# Fitting a nanobody to a cold-shock domain

The target is a protein from Actinomycetes that contains a cold-shock domain (CSD). Its site spans a short helix, the neighbouring strands and several loops, with a mix of aromatic and charged side chains.

Target sequence: MVTATVREWNDEEGWGVLDSPETPGGCFGHYSDIQAPGFRTLSPGQQVDLKWEAPGFKQDGYDYRAVSIAPRRA

Starting nanobody: EVQLVESGGGLVQPGGSLTLSCAASGFGFIVENGAWYRQAPGKKRELVAGIDEGGGAYYMDSVKGRFTISRDNAKNSVYLQMNSLRAEDTAVYYCATQVRLLDPRDGRGHALWGQGTLVTVSS

Residues are numbered sequentially along each chain, not by an antibody scheme. All structures and outcomes here were predicted by computation, and none was measured in an experiment. Each trial made one or two swaps in the template, the best binder up to that point, and was compared with it.

## CDR3 along the target's helix

Trial 1 changed the binder's arginine 108, which rested against target His30, to lysine. The swap was predicted to be tolerated, with no real change, and the template stayed. Lys108 kept the contact and added a salt bridge to target Asp33, perhaps worth little because surface charges are already well served by water.

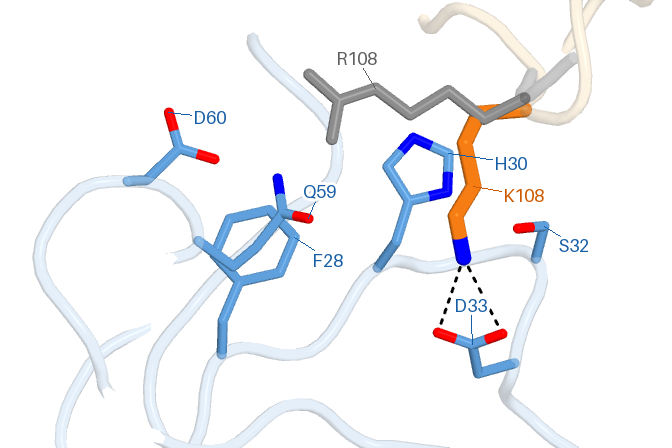
Arginine 108 to lysine, with the old side chain gray, the new one orange and target residues, including His30 and Asp33, blue. In every panel, a dashed line is a polar contact in that particular model; the text follows the consensus of the predictions, so the two can differ.

Trial 2 changed valine 99 to tyrosine and alanine 111 to valine. Both old residues met target Tyr31, Val99 through a backbone hydrogen bond and Ala111 by packing. The variant was predicted to bind more tightly and became the template. Tyr99 kept the backbone bond, while Val111 touched target Glu13 as well as Tyr31. Binder Glu32 gained a hydrogen bond to target Tyr31, and binder Trp113 lost contact with target Phe39. Valine may have filled spare room, but neither swap was tested alone.

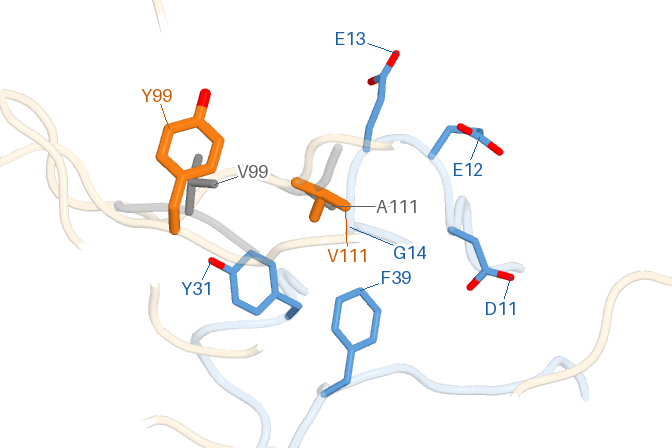
Valine 99 to tyrosine and alanine 111 to valine, with target Glu13, Tyr31 and Phe39.

## CDR1 and CDR3 at the target's aromatic rings

In trial 3, alanine 35, which lay against target Phe39, was changed to leucine. This was predicted to be severely damaging. The nanobody could no longer be placed reliably on the target, so its contacts were unknown. Alanine's methyl group probably left room for the phenyl ring that leucine took away.

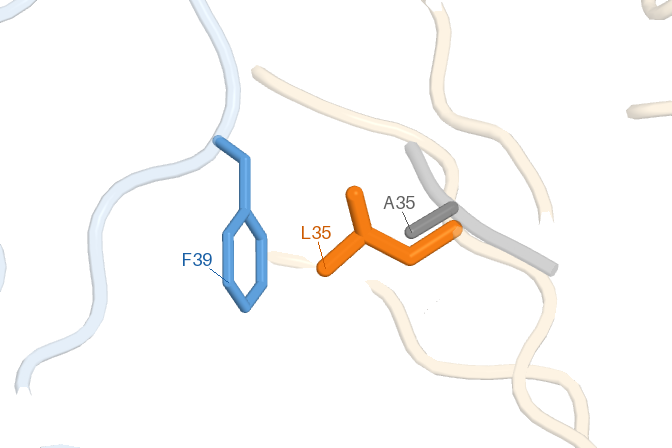
Alanine 35 to leucine, beside target Phe39.

Trial 4 combined glutamate 32 to serine with glycine 109 to alanine. Glu32 had a hydrogen bond to target Tyr31 and a salt bridge to target Arg40, while the Gly109 backbone bonded to target His30. Predicted binding was far weaker, and no dependable complex emerged. Serine lacks glutamate's reach and charge, and alanine restricts a backbone more than glycine does, so either could have been responsible.

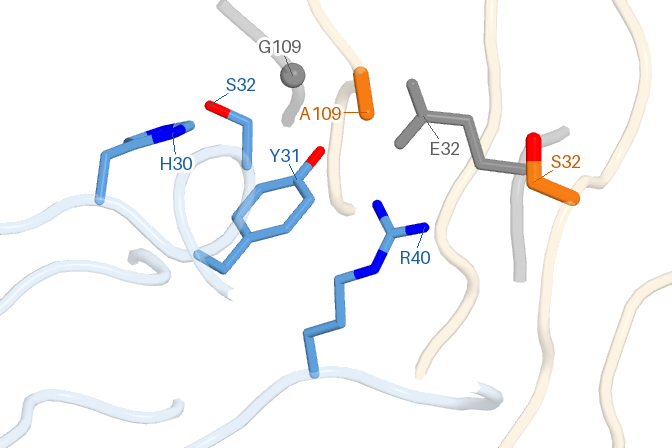
Glutamate 32 to serine and glycine 109 to alanine, with target His30, Tyr31 and Arg40.

Trial 5 changed arginine 108, which in this template touched target Phe28 and His30, to tyrosine. The swap was predicted to be advantageous and was carried forward. Tyr108 had the same partners, and the backbone of binder Gly109 gained a hydrogen bond to target Ser32. A broad, rigid ring may suit this aromatic patch better than a flexible charged chain, steadying the loop beside it.

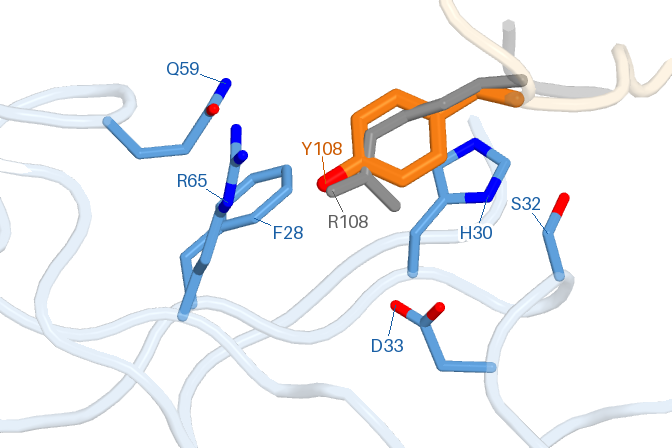
Arginine 108 to tyrosine, with target Phe28, His30 and Ser32.

Trial 6 paired asparagine 33 to threonine with glutamine 98 to tryptophan. Asn33 touched target Gly38 and Phe39 and hydrogen-bonded to the Gly38 backbone. Gln98 lay among target Tyr31, Phe39 and Arg40 and bonded to the Arg40 backbone. The variant was predicted to bind much more weakly. Its placement was uncertain, but tryptophan plausibly overfilled an enclosed position, and threonine may also have given up asparagine's bond.

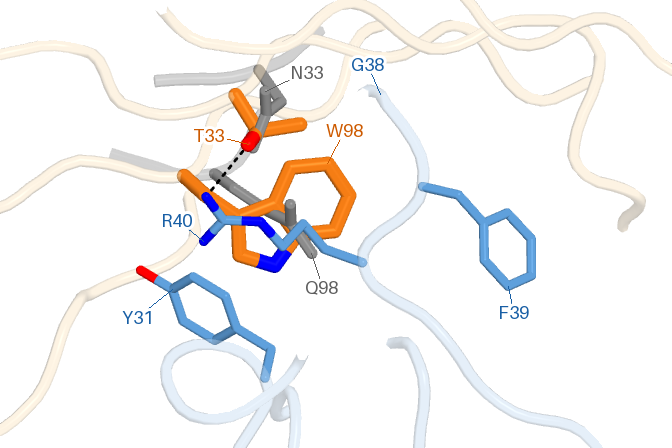
Asparagine 33 to threonine and glutamine 98 to tryptophan, with target Tyr31, Gly38, Phe39 and Arg40.

In trial 7, valine 111, in contact with target Glu13 and Tyr31, became glutamate. The prediction was for weaker binding. Glu111 touched target Glu13, Gly14 and Phe39 but no longer Tyr31. The likely costs were that lost packing and a negative charge next to the target's acidic run of Asp11, Glu12 and Glu13.

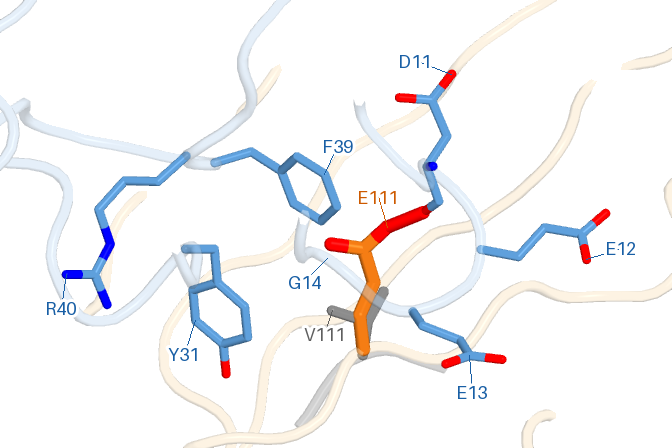
Valine 111 to glutamate, with target Asp11 through Gly14, Tyr31 and Phe39.

Trial 8 changed tyrosine 58 to tryptophan and glutamine 98 to leucine. Tyr58, in CDR2, touched target Gly38 and hydrogen-bonded to the backbone of target Phe39, as Gln98 did to that of Arg40. Together the swaps were predicted to be highly damaging. Trp58 only grazed Gly38, and Leu98 kept target Tyr31 and Phe39 but lost Arg40. Binder Asn33 traded its Gly38 packing for a bond to Arg40, and binder Leu47 met Phe39. Leucine's side chain cannot form hydrogen bonds, which may explain part of the loss, though tryptophan's bulk could also have mattered.

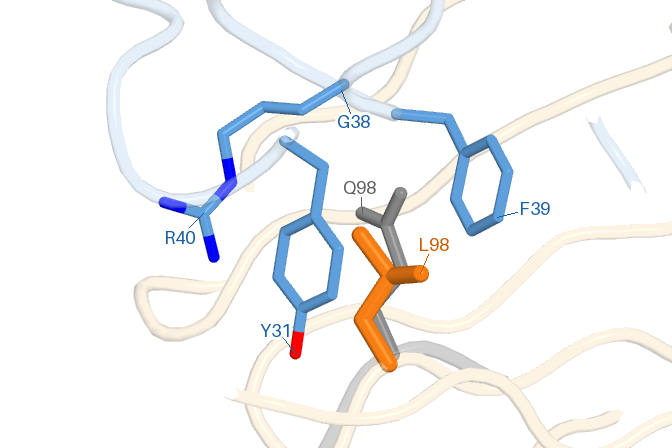
Glutamine 98 to leucine, with target Tyr31, Phe39 and Arg40.

Trial 9 changed glutamine 98 to phenylalanine and glycine 107 to alanine. Gln98 sat against target Tyr31, Phe39 and Arg40, whereas Gly107 had no consistent partner. The design was predicted to bind far more weakly and had no reliable position on the target. Like tryptophan and leucine, phenylalanine removed the amide at 98, suggesting that this group mattered, although each of those swaps came with another.

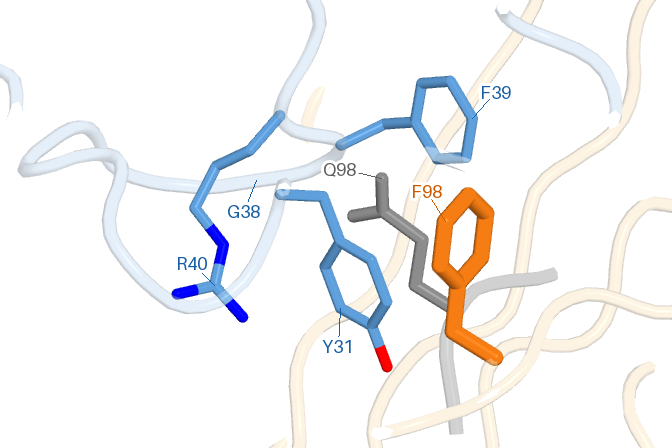
Glutamine 98 to phenylalanine, with target Tyr31, Phe39 and Arg40.

## The CDR3 backbone and its neighbours

In trial 10, histidine 110, whose backbone hydrogen-bonded to target Tyr31, was changed to phenylalanine. This was predicted to be damaging. Phe110 preserved that bond, but binder Glu32 and Gly109 lost their bonds to target Tyr31 and Ser32, respectively, and binder Trp113 lost its packing against target Asp11. Histidine may therefore have helped indirectly, by shaping the loop.

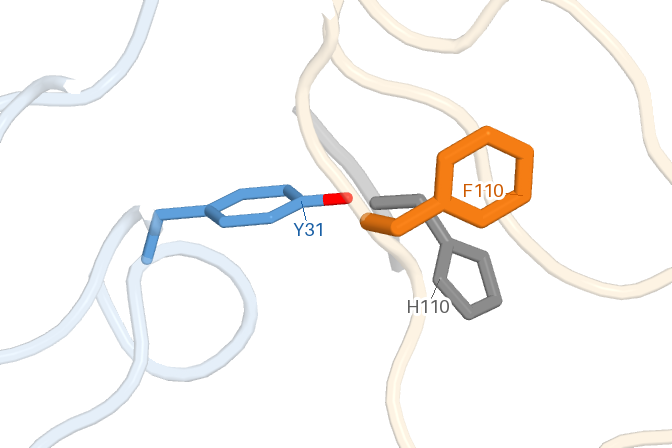
Histidine 110 to phenylalanine, beside target Tyr31.

Trial 11 joined glycine 109 to leucine with valine 111 to threonine. The Gly109 backbone bonded to target His30 and Ser32, and Val111 leaned on target Glu13 and Tyr31. Much weaker binding was predicted, with no trustworthy structure to inspect. As in trial 4, a side chain at 109 may have disturbed the backbone's close approach, but threonine's polar hydroxyl could also have contributed.

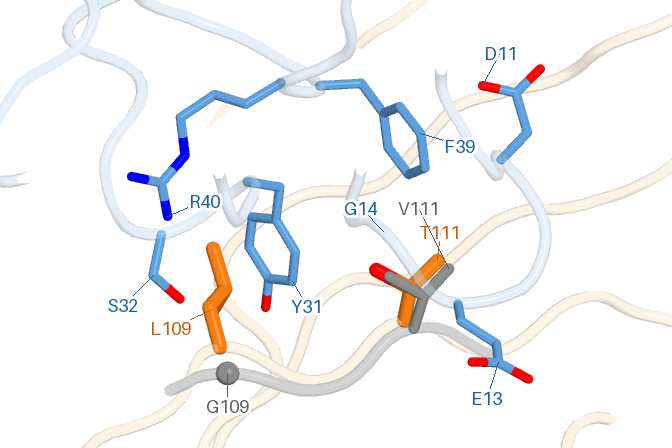
Glycine 109 to leucine and valine 111 to threonine, laid onto the template's pose, with target Glu13, Tyr31 and Ser32.

Trial 12 changed tyrosine 99 to histidine and tyrosine 108 back to arginine. The Tyr99 backbone bonded to target Tyr31, and Tyr108 lay on target Phe28 and His30. The pair was predicted to be very damaging and left the binding arrangement unresolved. This variant differed from the trial 2 design only at 99, so histidine was the likelier cause of that uncertainty. The backbone contact there did not explain why.

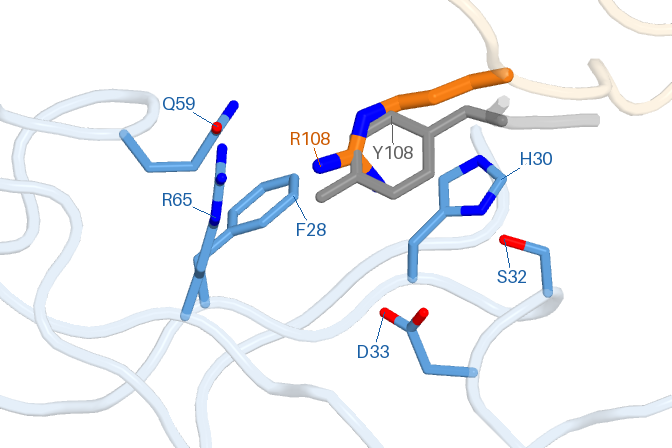
Tyrosine 108 to arginine, with target Phe28 and His30.

## CDR2 and the target's Pro37–Phe39 loop

Trial 13 changed aspartate 52 to glutamate and tyrosine 108 to histidine. Asp52 only brushed target Pro37 and Gly38, while Tyr108 covered target Phe28 and His30. The variant was predicted to bind more weakly. The longer Glu52 packed against Pro37 and Gly38, but His108 lost Phe28, and binder Gly109 lost its bond to target Ser32. The losses around CDR3 seemed to outweigh any gain at CDR2.

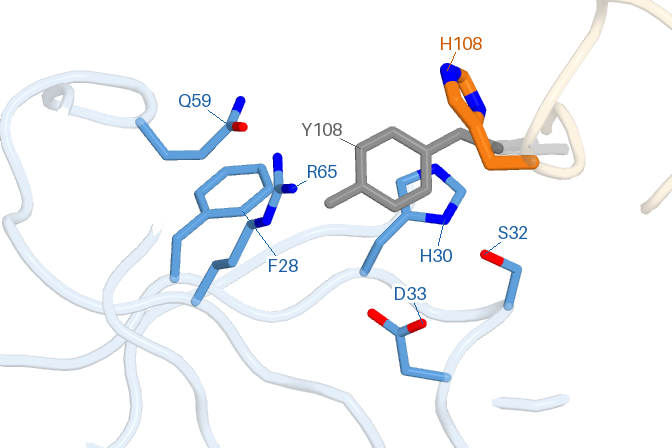
Tyrosine 108 to histidine, with target Phe28, His30 and Ser32.

In trial 14, tyrosine 58, which touched target Gly38 and bonded to the backbone of target Phe39, became threonine. Tighter binding was predicted, and this became the template. Thr58 itself only skimmed target Pro37 and Gly38, but binder Asp52 now packed against Gly38 and hydrogen-bonded to its backbone. Binder Asn33 lost its packing on Gly38, and binder Glu32 its salt bridge to target Arg40. Removing a bulky ring may have let CDR2 settle against the target's loop, a better fit despite the contacts given up.

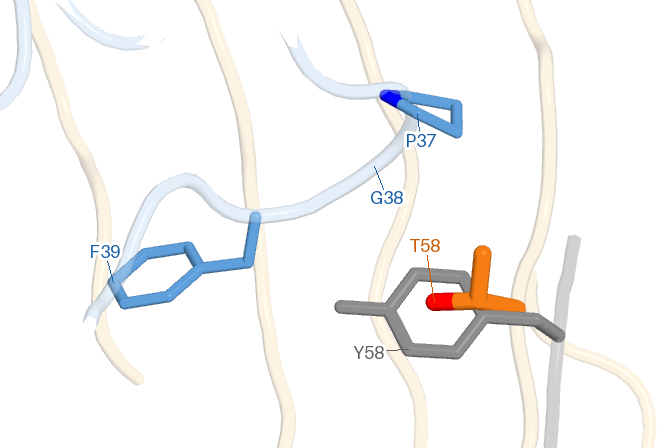
Tyrosine 58 to threonine, with target Pro37, Gly38 and Phe39.

Trial 15 changed alanine 35, still against target Phe39, to methionine. The nanobody was predicted to bind far more weakly, and no credible complex formed in the model. Methionine is unbranched and more flexible than leucine, so the trouble at this position was probably size.

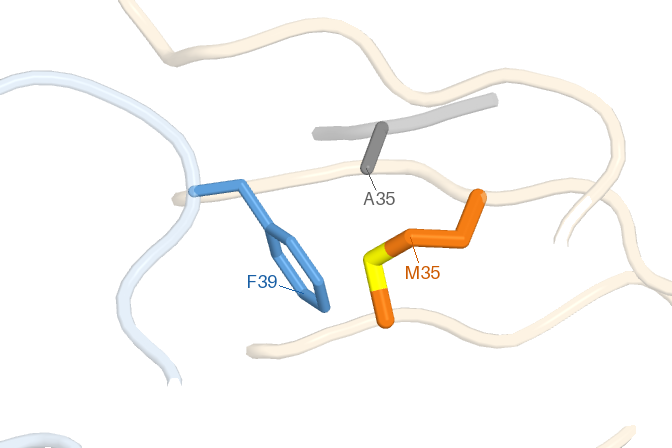
Alanine 35 to methionine, beside target Phe39.

In trial 16, the same alanine 35 beside target Phe39 became lysine. This too was predicted to be severely damaging, leaving the binder's position in doubt. Lysine presumably added to the crowding the cost of burying a charge against a nonpolar ring.

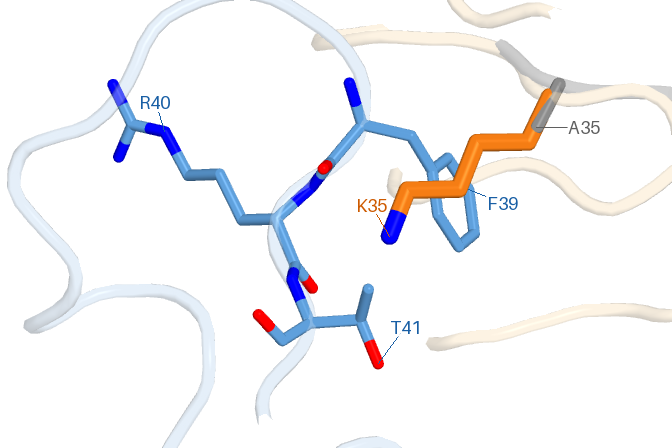
Alanine 35 to lysine, laid onto the template's pose, with target Phe39, Arg40 and Thr41.

## The target's Phe28–His30 patch

Trial 17 changed tyrosine 108, the partner of target Phe28 and His30, to asparagine. Predicted binding weakened. Asn108 made no lasting contact with the target, and the bond from binder Gly109 to target Ser32 disappeared. Asparagine was probably too short to span the patch.

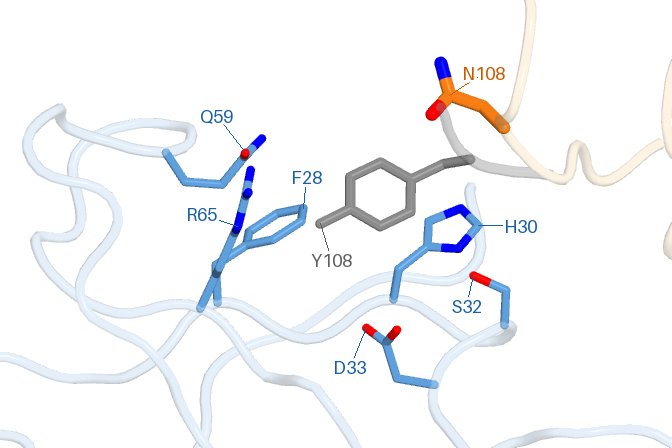
Tyrosine 108 to asparagine, with target Phe28, His30 and Ser32.

Trial 18 changed tyrosine 108, on those same target rings, to histidine with no accompanying swap. It was predicted to be damaging. His108 held target His30 but not Phe28, and binder Gly109 again lost target Ser32. This swap alone could thus account for trial 13, and it suggested that a small polar ring could not stand in for tyrosine.

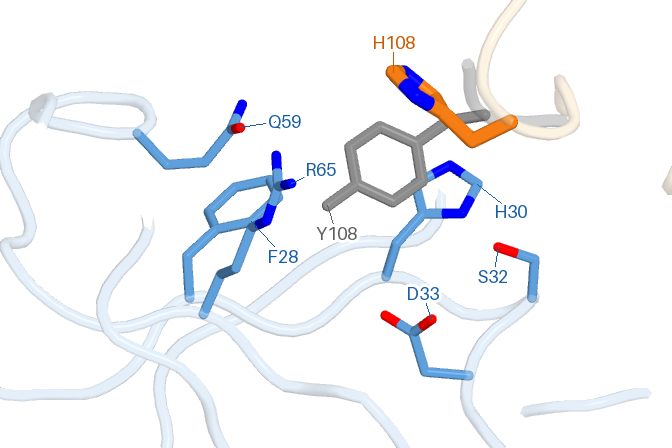
Tyrosine 108 to histidine, near target Phe28, His30 and Ser32.

## The whole interface

The best design was the template from trial 14, which was predicted to bind far more tightly than the starting nanobody. It carried tyrosine 58 to threonine, valine 99 to tyrosine, arginine 108 to tyrosine and alanine 111 to valine, and its interface was modelled with confidence.

Final nanobody: EVQLVESGGGLVQPGGSLTLSCAASGFGFIVENGAWYRQAPGKKRELVAGIDEGGGATYMDSVKGRFTISRDNAKNSVYLQMNSLRAEDTAVYYCATQYRLLDPRDGYGHVLWGQGTLVTVSS

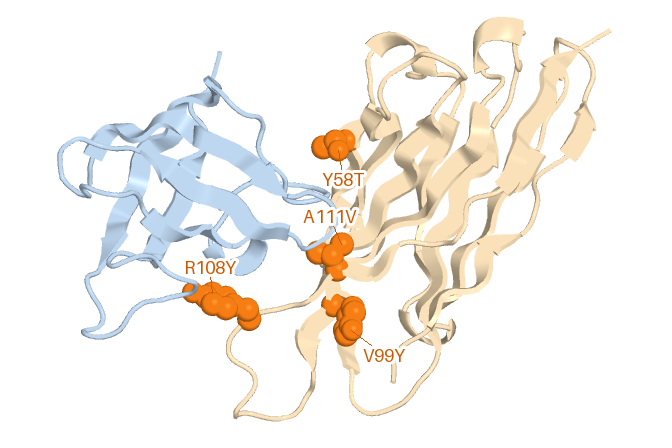
The final complex, with the target pale blue, the binder pale orange and side chains that differ from the start as orange spheres.

The predictions favored a binder that cradled target Phe39 among its own Asn33, Ala35, Tyr37, Ala96 and Gln98. Position 35 did best small, and 98 appeared to need an amide that could reach the backbone of target Arg40. Nearby, compact threonine was preferred to tyrosine at binder position 58, with binder Asp52 bonding to target Gly38.

Target His30, Tyr31 and Ser32 were held by backbone hydrogen bonds from binder Tyr99, Gly109 and His110, with binder Glu32 also bonding to Tyr31. On either side, the predictions favored a broad aromatic ring at binder position 108, over target Phe28 and His30, and a modest nonpolar side chain at 111. The binder's framework residues Arg45 and Trp113, never varied, met the target's acidic loop.

The changes to avoid, by these predictions, were bulk at 35, negative charge at 111, smaller polar residues at 108 and phenylalanine at 110. Paired swaps also argued, less firmly, against histidine at 99 and against replacing the binder's Gln98 or Gly109.